# An antibody against a Streptomyces MoaD/ThiS family protein

A phenylalanine on one of the target's strands is the landmark of this site, which also takes in loops and helices. The target is a MoaD/ThiS family protein from an unclassified Streptomyces, possibly just one domain of it. Every structure and every change in binding described here is computed, and none is measured.

Target: MYRVTIIRKGQPADRRTATTGGDLRNIVYDVIRAEGSEITDSDHSGLIRLIGNARSMADVDGFAALEFGDTAITIRSHIA

Starting antibody Fv: VH: QVQLLESGAELARPGASVKLSCKASGYTYFDYAIQWVRQRPGQGLEWIGAIYFFDGIARYSQKFKGKATLTADTSSSTASMQLSSLASEDSAVYYCARGIVKFAYWGQGTSVTVSS VL: DIQMTQSPSSLSASLGGKVTITCKANQDSDRGVAWYQHKPGKGPRLLIYYASILESGISSRFSGSGSGRDYSFSISNLEPEDAATYYCLQYFRNRRTFGGGTKLEIK

Co-folded model of the target and the binder:
Amino acid sequence: MYRVTIIRKGQPADRRTATTGGDLRNIVYDVIRAEGSEITDSDHSGLIRLIGNARSMADVDGFAALEFGDTAITIRSHIA
Amino acid sequence: QVQLLESGAELARPGASVKLSCKASGYTYFDYAIQWVRQRPGQGLEWIGAIYFFDGIARYSQKFKGKATLTADTSSSTASMQLSSLASEDSAVYYCARGIVKFAYWGQGTSVTVSS
Amino acid sequence: DIQMTQSPSSLSASLGGKVTITCKANQDSDRGVAWYQHKPGKGPRLLIYYASILESGISSRFSGSGSGRDYSFSISNLEPEDAATYYCLQYFRNRRTFGGGTKLEIK
């Protein structure tokens, strides 16, 4: 289980919980879509690996992060 | 617009310590990180470490463990790096940068000169 | 313990041309690679992150690609201001490692 914080310029932090890797992936993709992202369909497998790596880092280090545009996403292991 | 202002040039003797600072201005998110990078004369960039303002957790390159100590003060939006046990090979330009995965905003660089 | 081997260490190219610079990791990088331009007297400038995403405000003349261990970066339609040193940067498990850099001269 992961605590996910979405940090946007000029907005309060948006805090969510992800119970599965799929939940985490959906949160990240929602952020990318909200950014009006330039990420193309050809990058989907790379993004899946980036998200999986971030989840793995959160499991090992208790913390991981991703950035897209001016938006940061921090991921904390809830069970740490 | 985010701007990073680094502290001024330092001259130190071998074995001394110096403390460099990096002040963020403009609109800042409290949950961001400051990265530290150096460049020795005639050499490439070296990552030193990073600190996150929201929890104060620092992470270091293995080479710089015990050499660098990173701290952050959220009330002043200032990150600091203390370099200890200075040697001539620590003479370099030291940069701070803002970001977590990508380092999009950089300071101007602080020169540190270690001489006997 | 990631190491990045960047090549070439230097190159010269003509205006309007194209160059390609590579970085090879000693372990799978999971596309956690960025490319920076560095000119003397200035802080580095981010061009590309996550291997292929162009930073806002950066010309589409810059591009990046790669996965696993092998990453490349290209500049098309070279302009005089592209003369600089270019670096790849990789992260893995919250650590970062720069490549050795590539000095680009424009003739």

Binder residues are marked heavy or light and numbered sequentially along each chain. Each trial applies swaps to the baseline, the best design so far. The first baseline is the starting antibody, which has no reliable placement on the target.

## Across the antibody's loops

Trial 1. What follows from heavy Y52->F (CDR-H2), heavy G99->K (CDR-H3), light D30->W (CDR-L1) and light N94->D (CDR-L3)?

Prediction: The variant comes out behind in the prediction. The swaps remove a hydroxyl, add bulk and rearrange charge, but neither design settles on the target, so contacts cannot explain the result.

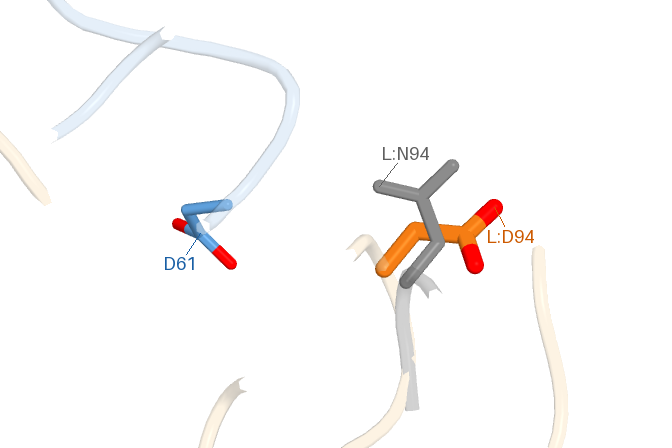
Light N94->D near target D61, with the old binder laid onto the new pose; in close-ups, old side chains are gray, new ones orange and target residues blue. The close-ups each come from a single predicted structure, whose polar contacts are dashed; only those that persist from model to model count as bonds in the text.

Trial 2. How do heavy D31->N (CDR-H1) and heavy F54->Y (CDR-H2) fare?

Prediction: Predicted affinity decreases. One swap removes a negative charge and the other adds a hydroxyl to a ring. The binding position remains uncertain, and the starting antibody stays the baseline.

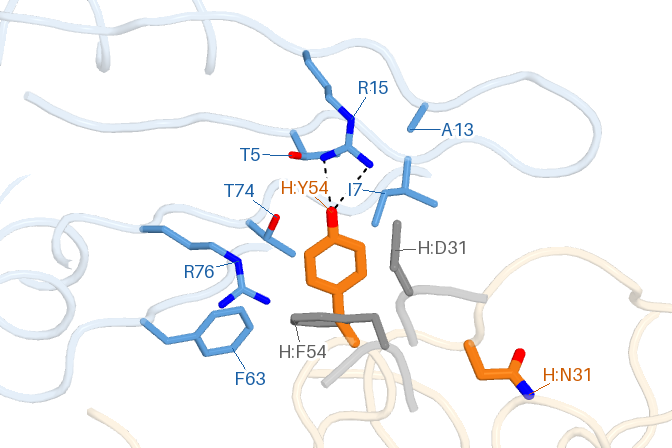
Heavy F54->Y and D31->N, with target residues including I7, R15 and F63.

Trial 3. What about heavy Y27->R (CDR-H1) with light D30->S?

Prediction: The pair is predicted to impair binding. Both swaps make the antibody more positive, but there is no dependable interface to interpret.

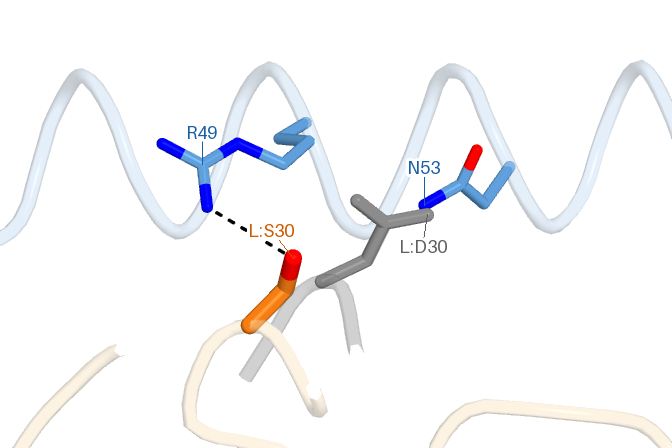
Light D30->S with target R49 and N53.

Trial 4. What happens with heavy Y29->A (CDR-H1), heavy G99->E and I100->P (CDR-H3), and light D30->S?

Prediction: This set is predicted to be damaging. Replacing glycine and adding proline both restrict a backbone, though without a trustworthy pose the cause is unknown.

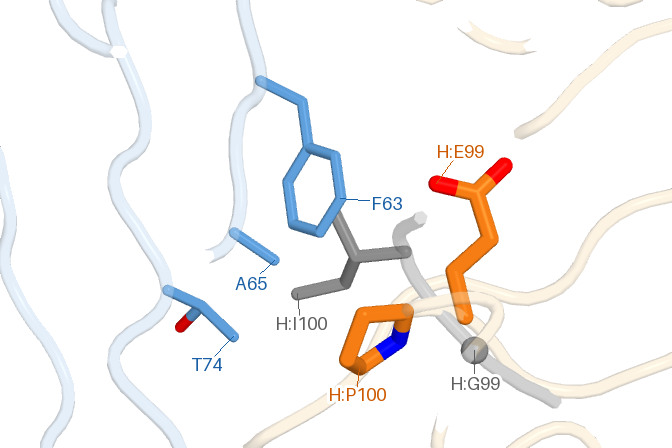
Heavy I100->P and G99->E near target F63, A65 and T74, with the old binder laid onto the new pose.

## Heavy position 54 and the light loops

Trial 5. What comes of heavy F54->E, heavy R98->K (CDR-H3), light I53->F (CDR-L2) and light R96->Y (CDR-L3)?

Prediction: Predicted affinity increases, and all four swaps enter the baseline. A defined pose appears, with heavy E54 lying against target T5 and pairing its negative charge with target R15. Light F53 grazes target D43, while heavy K98 and light Y96 make no lasting contact. The salt bridge may help, but no swap can be credited alone.

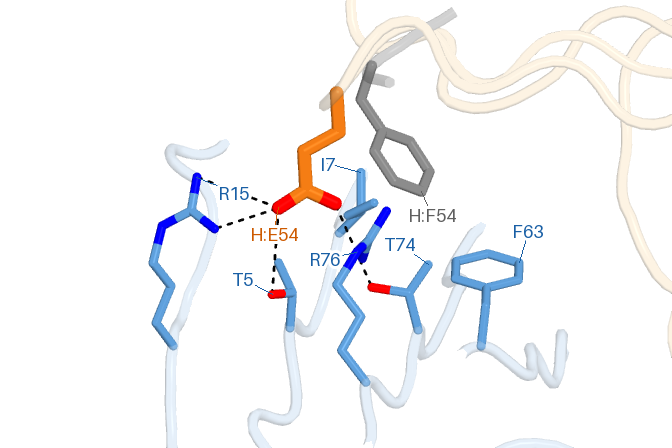
Heavy F54->E, with target residues including T5, R15 and R76.

Trial 6. How does the design respond to heavy E54->Y and light F92->R (CDR-L3)?

Prediction: Predicted affinity increases greatly, and both swaps carry forward. Heavy 54 gives up target T5 and R15 to rest on target I7, a hydrophobic partner suited to a ring. Light 92 has no stable contact in either form.

Nearby, heavy Y32 gains target D70, heavy Y52 gains target A65, and heavy D55 trades a salt bridge with target R76 for packing on target T74. Heavy V101 and K102 lose their packing on target L66 and G69. Tyrosine 54 also appears in the unsuccessful trial 2, so any benefit seems to depend on its surroundings.

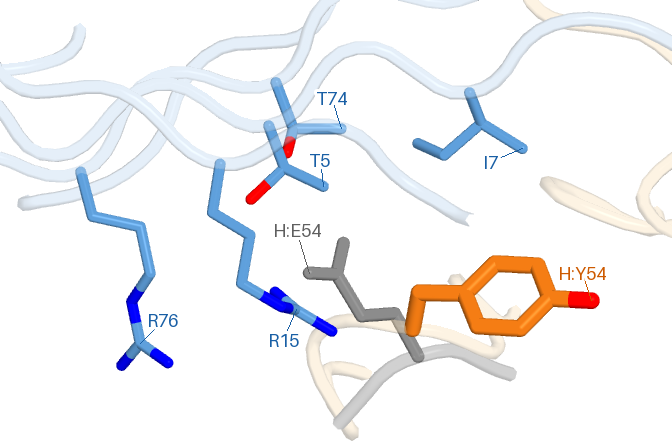
Heavy E54->Y, with target residues including T5, I7 and R15.

## Around CDR-H1 and CDR-H2

Trial 7. What is the effect of heavy Y32->H (CDR-H1), heavy D55->V (CDR-H2), heavy V101->K (CDR-H3) and light N94->V?

Prediction: The variant falls far behind in the prediction and loses its defined pose. In the baseline, heavy Y32 packs against target I7, E67, D70, T71 and A72 and hydrogen-bonds to E67. Heavy D55 lies on target F63 and hydrogen-bonds to target T74. Heavy V101 binds target E67 through its backbone, and light N94 bonds to the backbone of target A65. Valine side chains cannot hydrogen-bond and histidine is shorter than tyrosine, so several losses may add up.

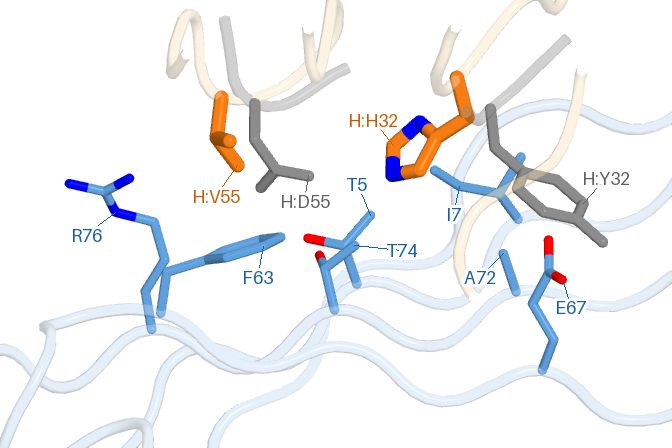
Heavy Y32->H and D55->V, with target residues including I7, F63, E67 and T74.

Trial 8. And heavy Y32->D with heavy D55->R?

Prediction: These swaps are predicted to impair binding severely. The antibody adopts a different pose, where heavy D32 only brushes target F63 and heavy R55 has no consistent partner. Aspartate plausibly suits the acidic target E67 and D70 poorly, and arginine may be too long to replace the bond to target T74.

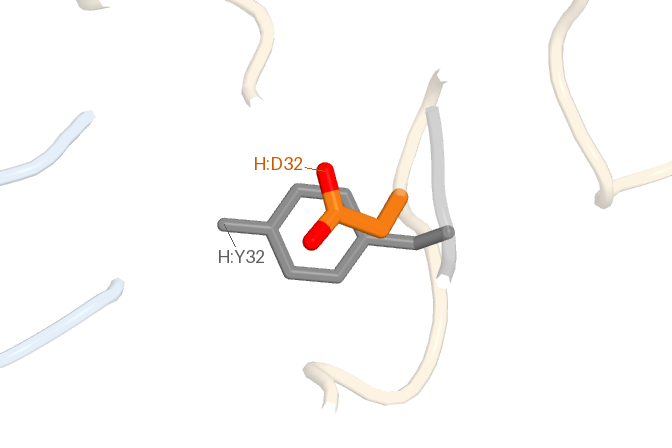
Heavy Y32->D with the old binder laid onto the new pose, and no target residue close enough to draw.

Trial 9. Where do heavy T28->Q (CDR-H1) and heavy D55->F lead?

Prediction: Predicted affinity decreases sharply, and no reliable pose remains. Heavy T28 forms a backbone-to-backbone hydrogen bond with target G10, which glutamine could in principle keep. Phenylalanine cannot reproduce heavy D55's side-chain polarity. All three replacements of D55 accompany large setbacks, suggesting that a small polar residue fits here, although none is tested alone.

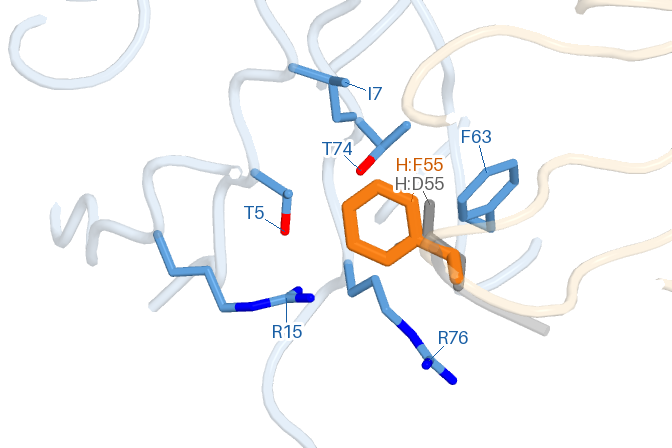
Heavy D55->F laid onto the earlier design's pose, with target residues including F63, T74 and R76.

Trial 10. What do heavy Y29->W and light D30->Q do?

Prediction: The pair is predicted to be highly damaging, and the placement becomes uncertain. Heavy Y29 rests on target loop residues Q11 and P12, where tryptophan may be too bulky. Light D30 forms a salt bridge with target R49 and a hydrogen bond with target N53, both helical. Neutral glutamine cannot keep that charge pair.

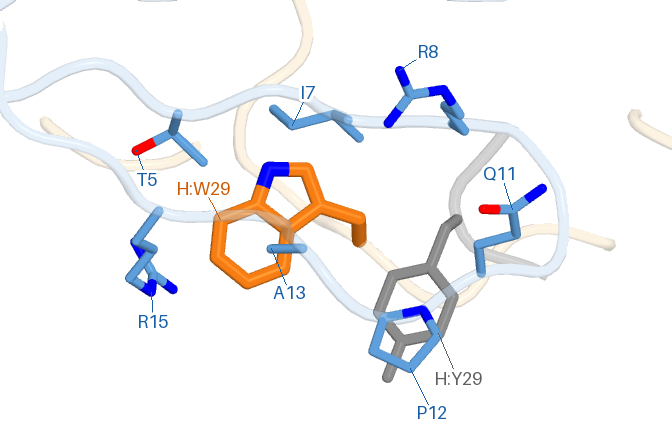
Heavy Y29->W, with target residues including I7, Q11 and P12.

Trial 11. How do heavy Y27->S and F30->L (CDR-H1), heavy Y52->H and light R31->Y (CDR-L1) fare together?

Prediction: They come out behind in the prediction, and the pose shifts. Light R31 has no regular partner, whereas light Y31 packs against target L50, A54, M57, A65 and L66 and bonds to the backbone of A65.

The smaller heavy residues give up contacts, however. Heavy 27 loses target K9, heavy 30 leaves target K9 and D70 to skim A13, and heavy 52 keeps target F63 but loses A65. Heavy Y32 also loses target I7 and E67, although heavy D31 and K102 pick up those partners. The lost aromatic packing appears to outweigh the gains.

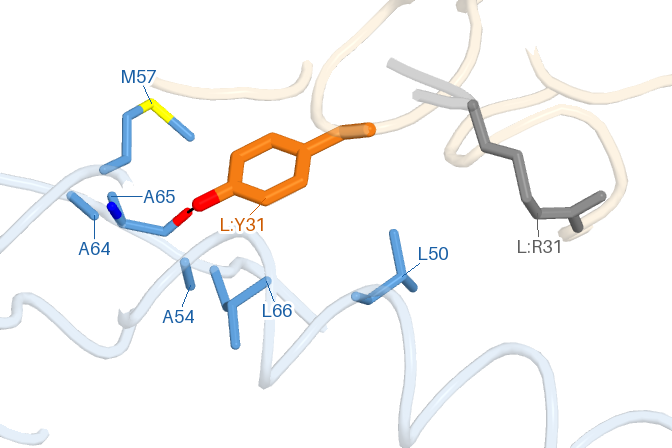
Light R31->Y, with the old binder laid onto the new pose and target residues including L50, M57 and A65.

## The third loops and heavy positions 27 and 57

Trial 12. What results from heavy K98->N and G99->H in CDR-H3?

Prediction: Predicted affinity decreases steeply, with no dependable pose. In this baseline, heavy K98 forms a salt bridge with target D70, which asparagine cannot supply. Heavy G99 just reaches target E67, so histidine might crowd the interface or distort the loop.

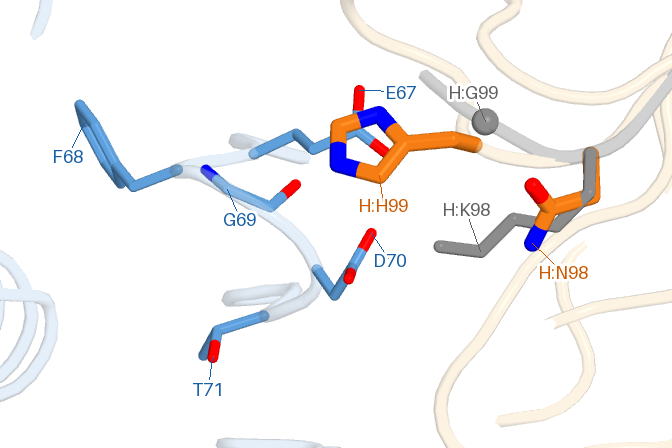
Heavy G99->H and K98->N laid onto the earlier design's pose, with target residues including E67 and D70.

Trial 13. What about light R93->S and N94->W in CDR-L3?

Prediction: The variant comes out far behind in the prediction and has no settled position. Both original residues pack against target M57. Light R93 also pairs with target D61, and light N94 packs and hydrogen-bonds at target A65. Serine may cover too little of the helix, while tryptophan may be too large for its space.

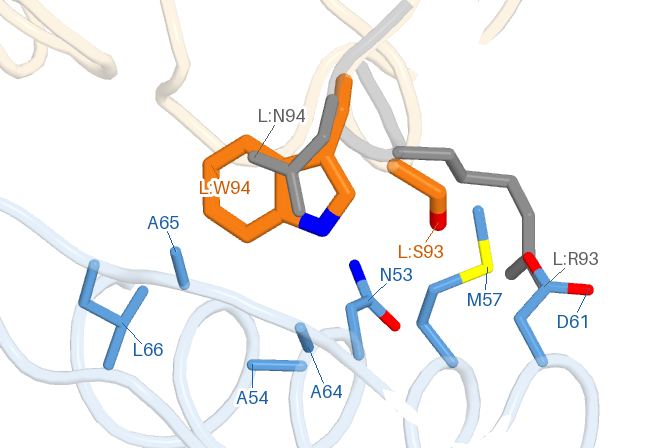
Light N94->W and R93->S, with target residues including M57, D61 and A65.

Trial 14. What changes with heavy Y27->F and heavy I57->V (CDR-H2)?

Prediction: The pair is predicted to impair binding greatly. Although the swaps remove only a hydroxyl and a methyl group, heavy 27 loses target K9 and heavy 57 loses target F63. The pose shifts, pulling heavy Y32 from target I7 and E67. New packing by heavy D31, Y54 and V101, on target I7, R76 and L66 respectively, apparently fails to compensate.

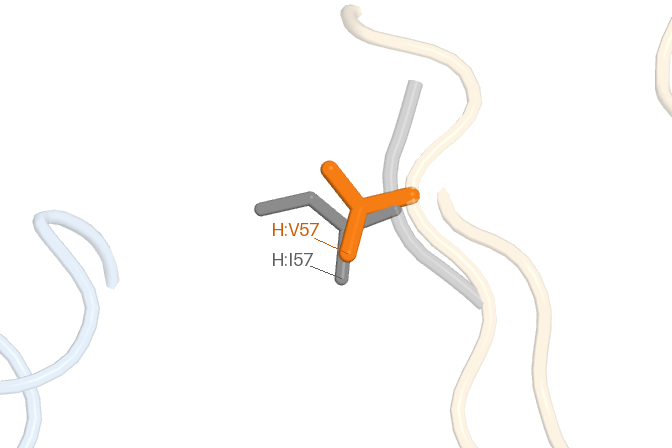
Heavy I57->V with the old binder laid onto the new pose, and no target residue close enough to draw.

Trial 15. How do light Y91->F and R93->F in CDR-L3 fare?

Prediction: The pair is predicted to be advantageous and becomes the baseline. Light 91 has no persistent contact before or after. Light 93 gives up its salt bridge with target D61, keeps target M57 and adds packing on target N53. Alongside trial 13, this suggests that covering the helix matters more here than charge.

Elsewhere, light R31 gains a salt bridge with target D43, and light Y50 and F53 gain target L50 and I39 respectively. Light N94 loses target A65. The two swaps' contributions cannot be separated.

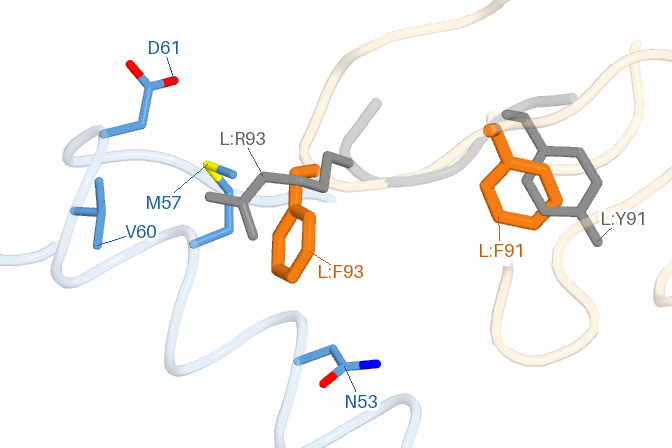
Light R93->F and Y91->F with target N53, M57, V60 and D61.

## The whole interface

The best design is that of trial 15, with a confidently modelled interface and predicted binding far ahead of the start. It carries heavy F54->Y and R98->K, and light I53->F, Y91->F, F92->R, R93->F and R96->Y.

Final design: VH: QVQLLESGAELARPGASVKLSCKASGYTYFDYAIQWVRQRPGQGLEWIGAIYFYDGIARYSQKFKGKATLTADTSSSTASMQLSSLASEDSAVYYCAKGIVKFAYWGQGTSVTVSS VL: DIQMTQSPSSLSASLGGKVTITCKANQDSDRGVAWYQHKPGKGPRLLIYYASFLESGISSRFSGSGSGRDYSFSISNLEPEDAATYYCLQFRFNRYTFGGGTKLEIK

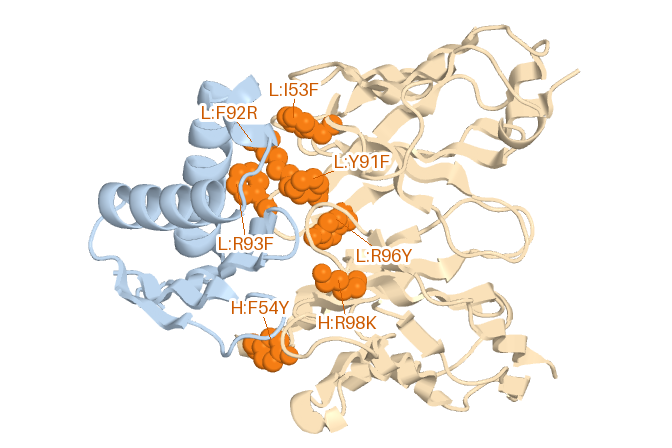
The whole final complex, with the target pale blue, the binder pale orange and side chains that differ from the start as orange spheres.

On the target's strands and loops, the predictions favor aromatic cover: heavy Y29, Y32 and Y54 around target I7, heavy Y27 and F30 on target K9, and heavy Y52 joining I57 on target F63. Target E67 takes hydrogen bonds from heavy Y32 and the backbone of heavy 100 to 102, while target T74 suits the small, polar heavy D55.

On the helices, they favor light F93 against target M57, light Y50 and F53 against target I39, and a compact, polar light N94. Opposite charges complete the interface, with light D30 at target R49, light R31 at target D43 and heavy R59 at target D61.

Since every swap is tested in company, the cautions are inferences. The predictions argue against shrinking the heavy aromatics or I57, removing the charge at light 30 or heavy 98, and putting bulky residues at heavy 55, heavy 99 or light 94.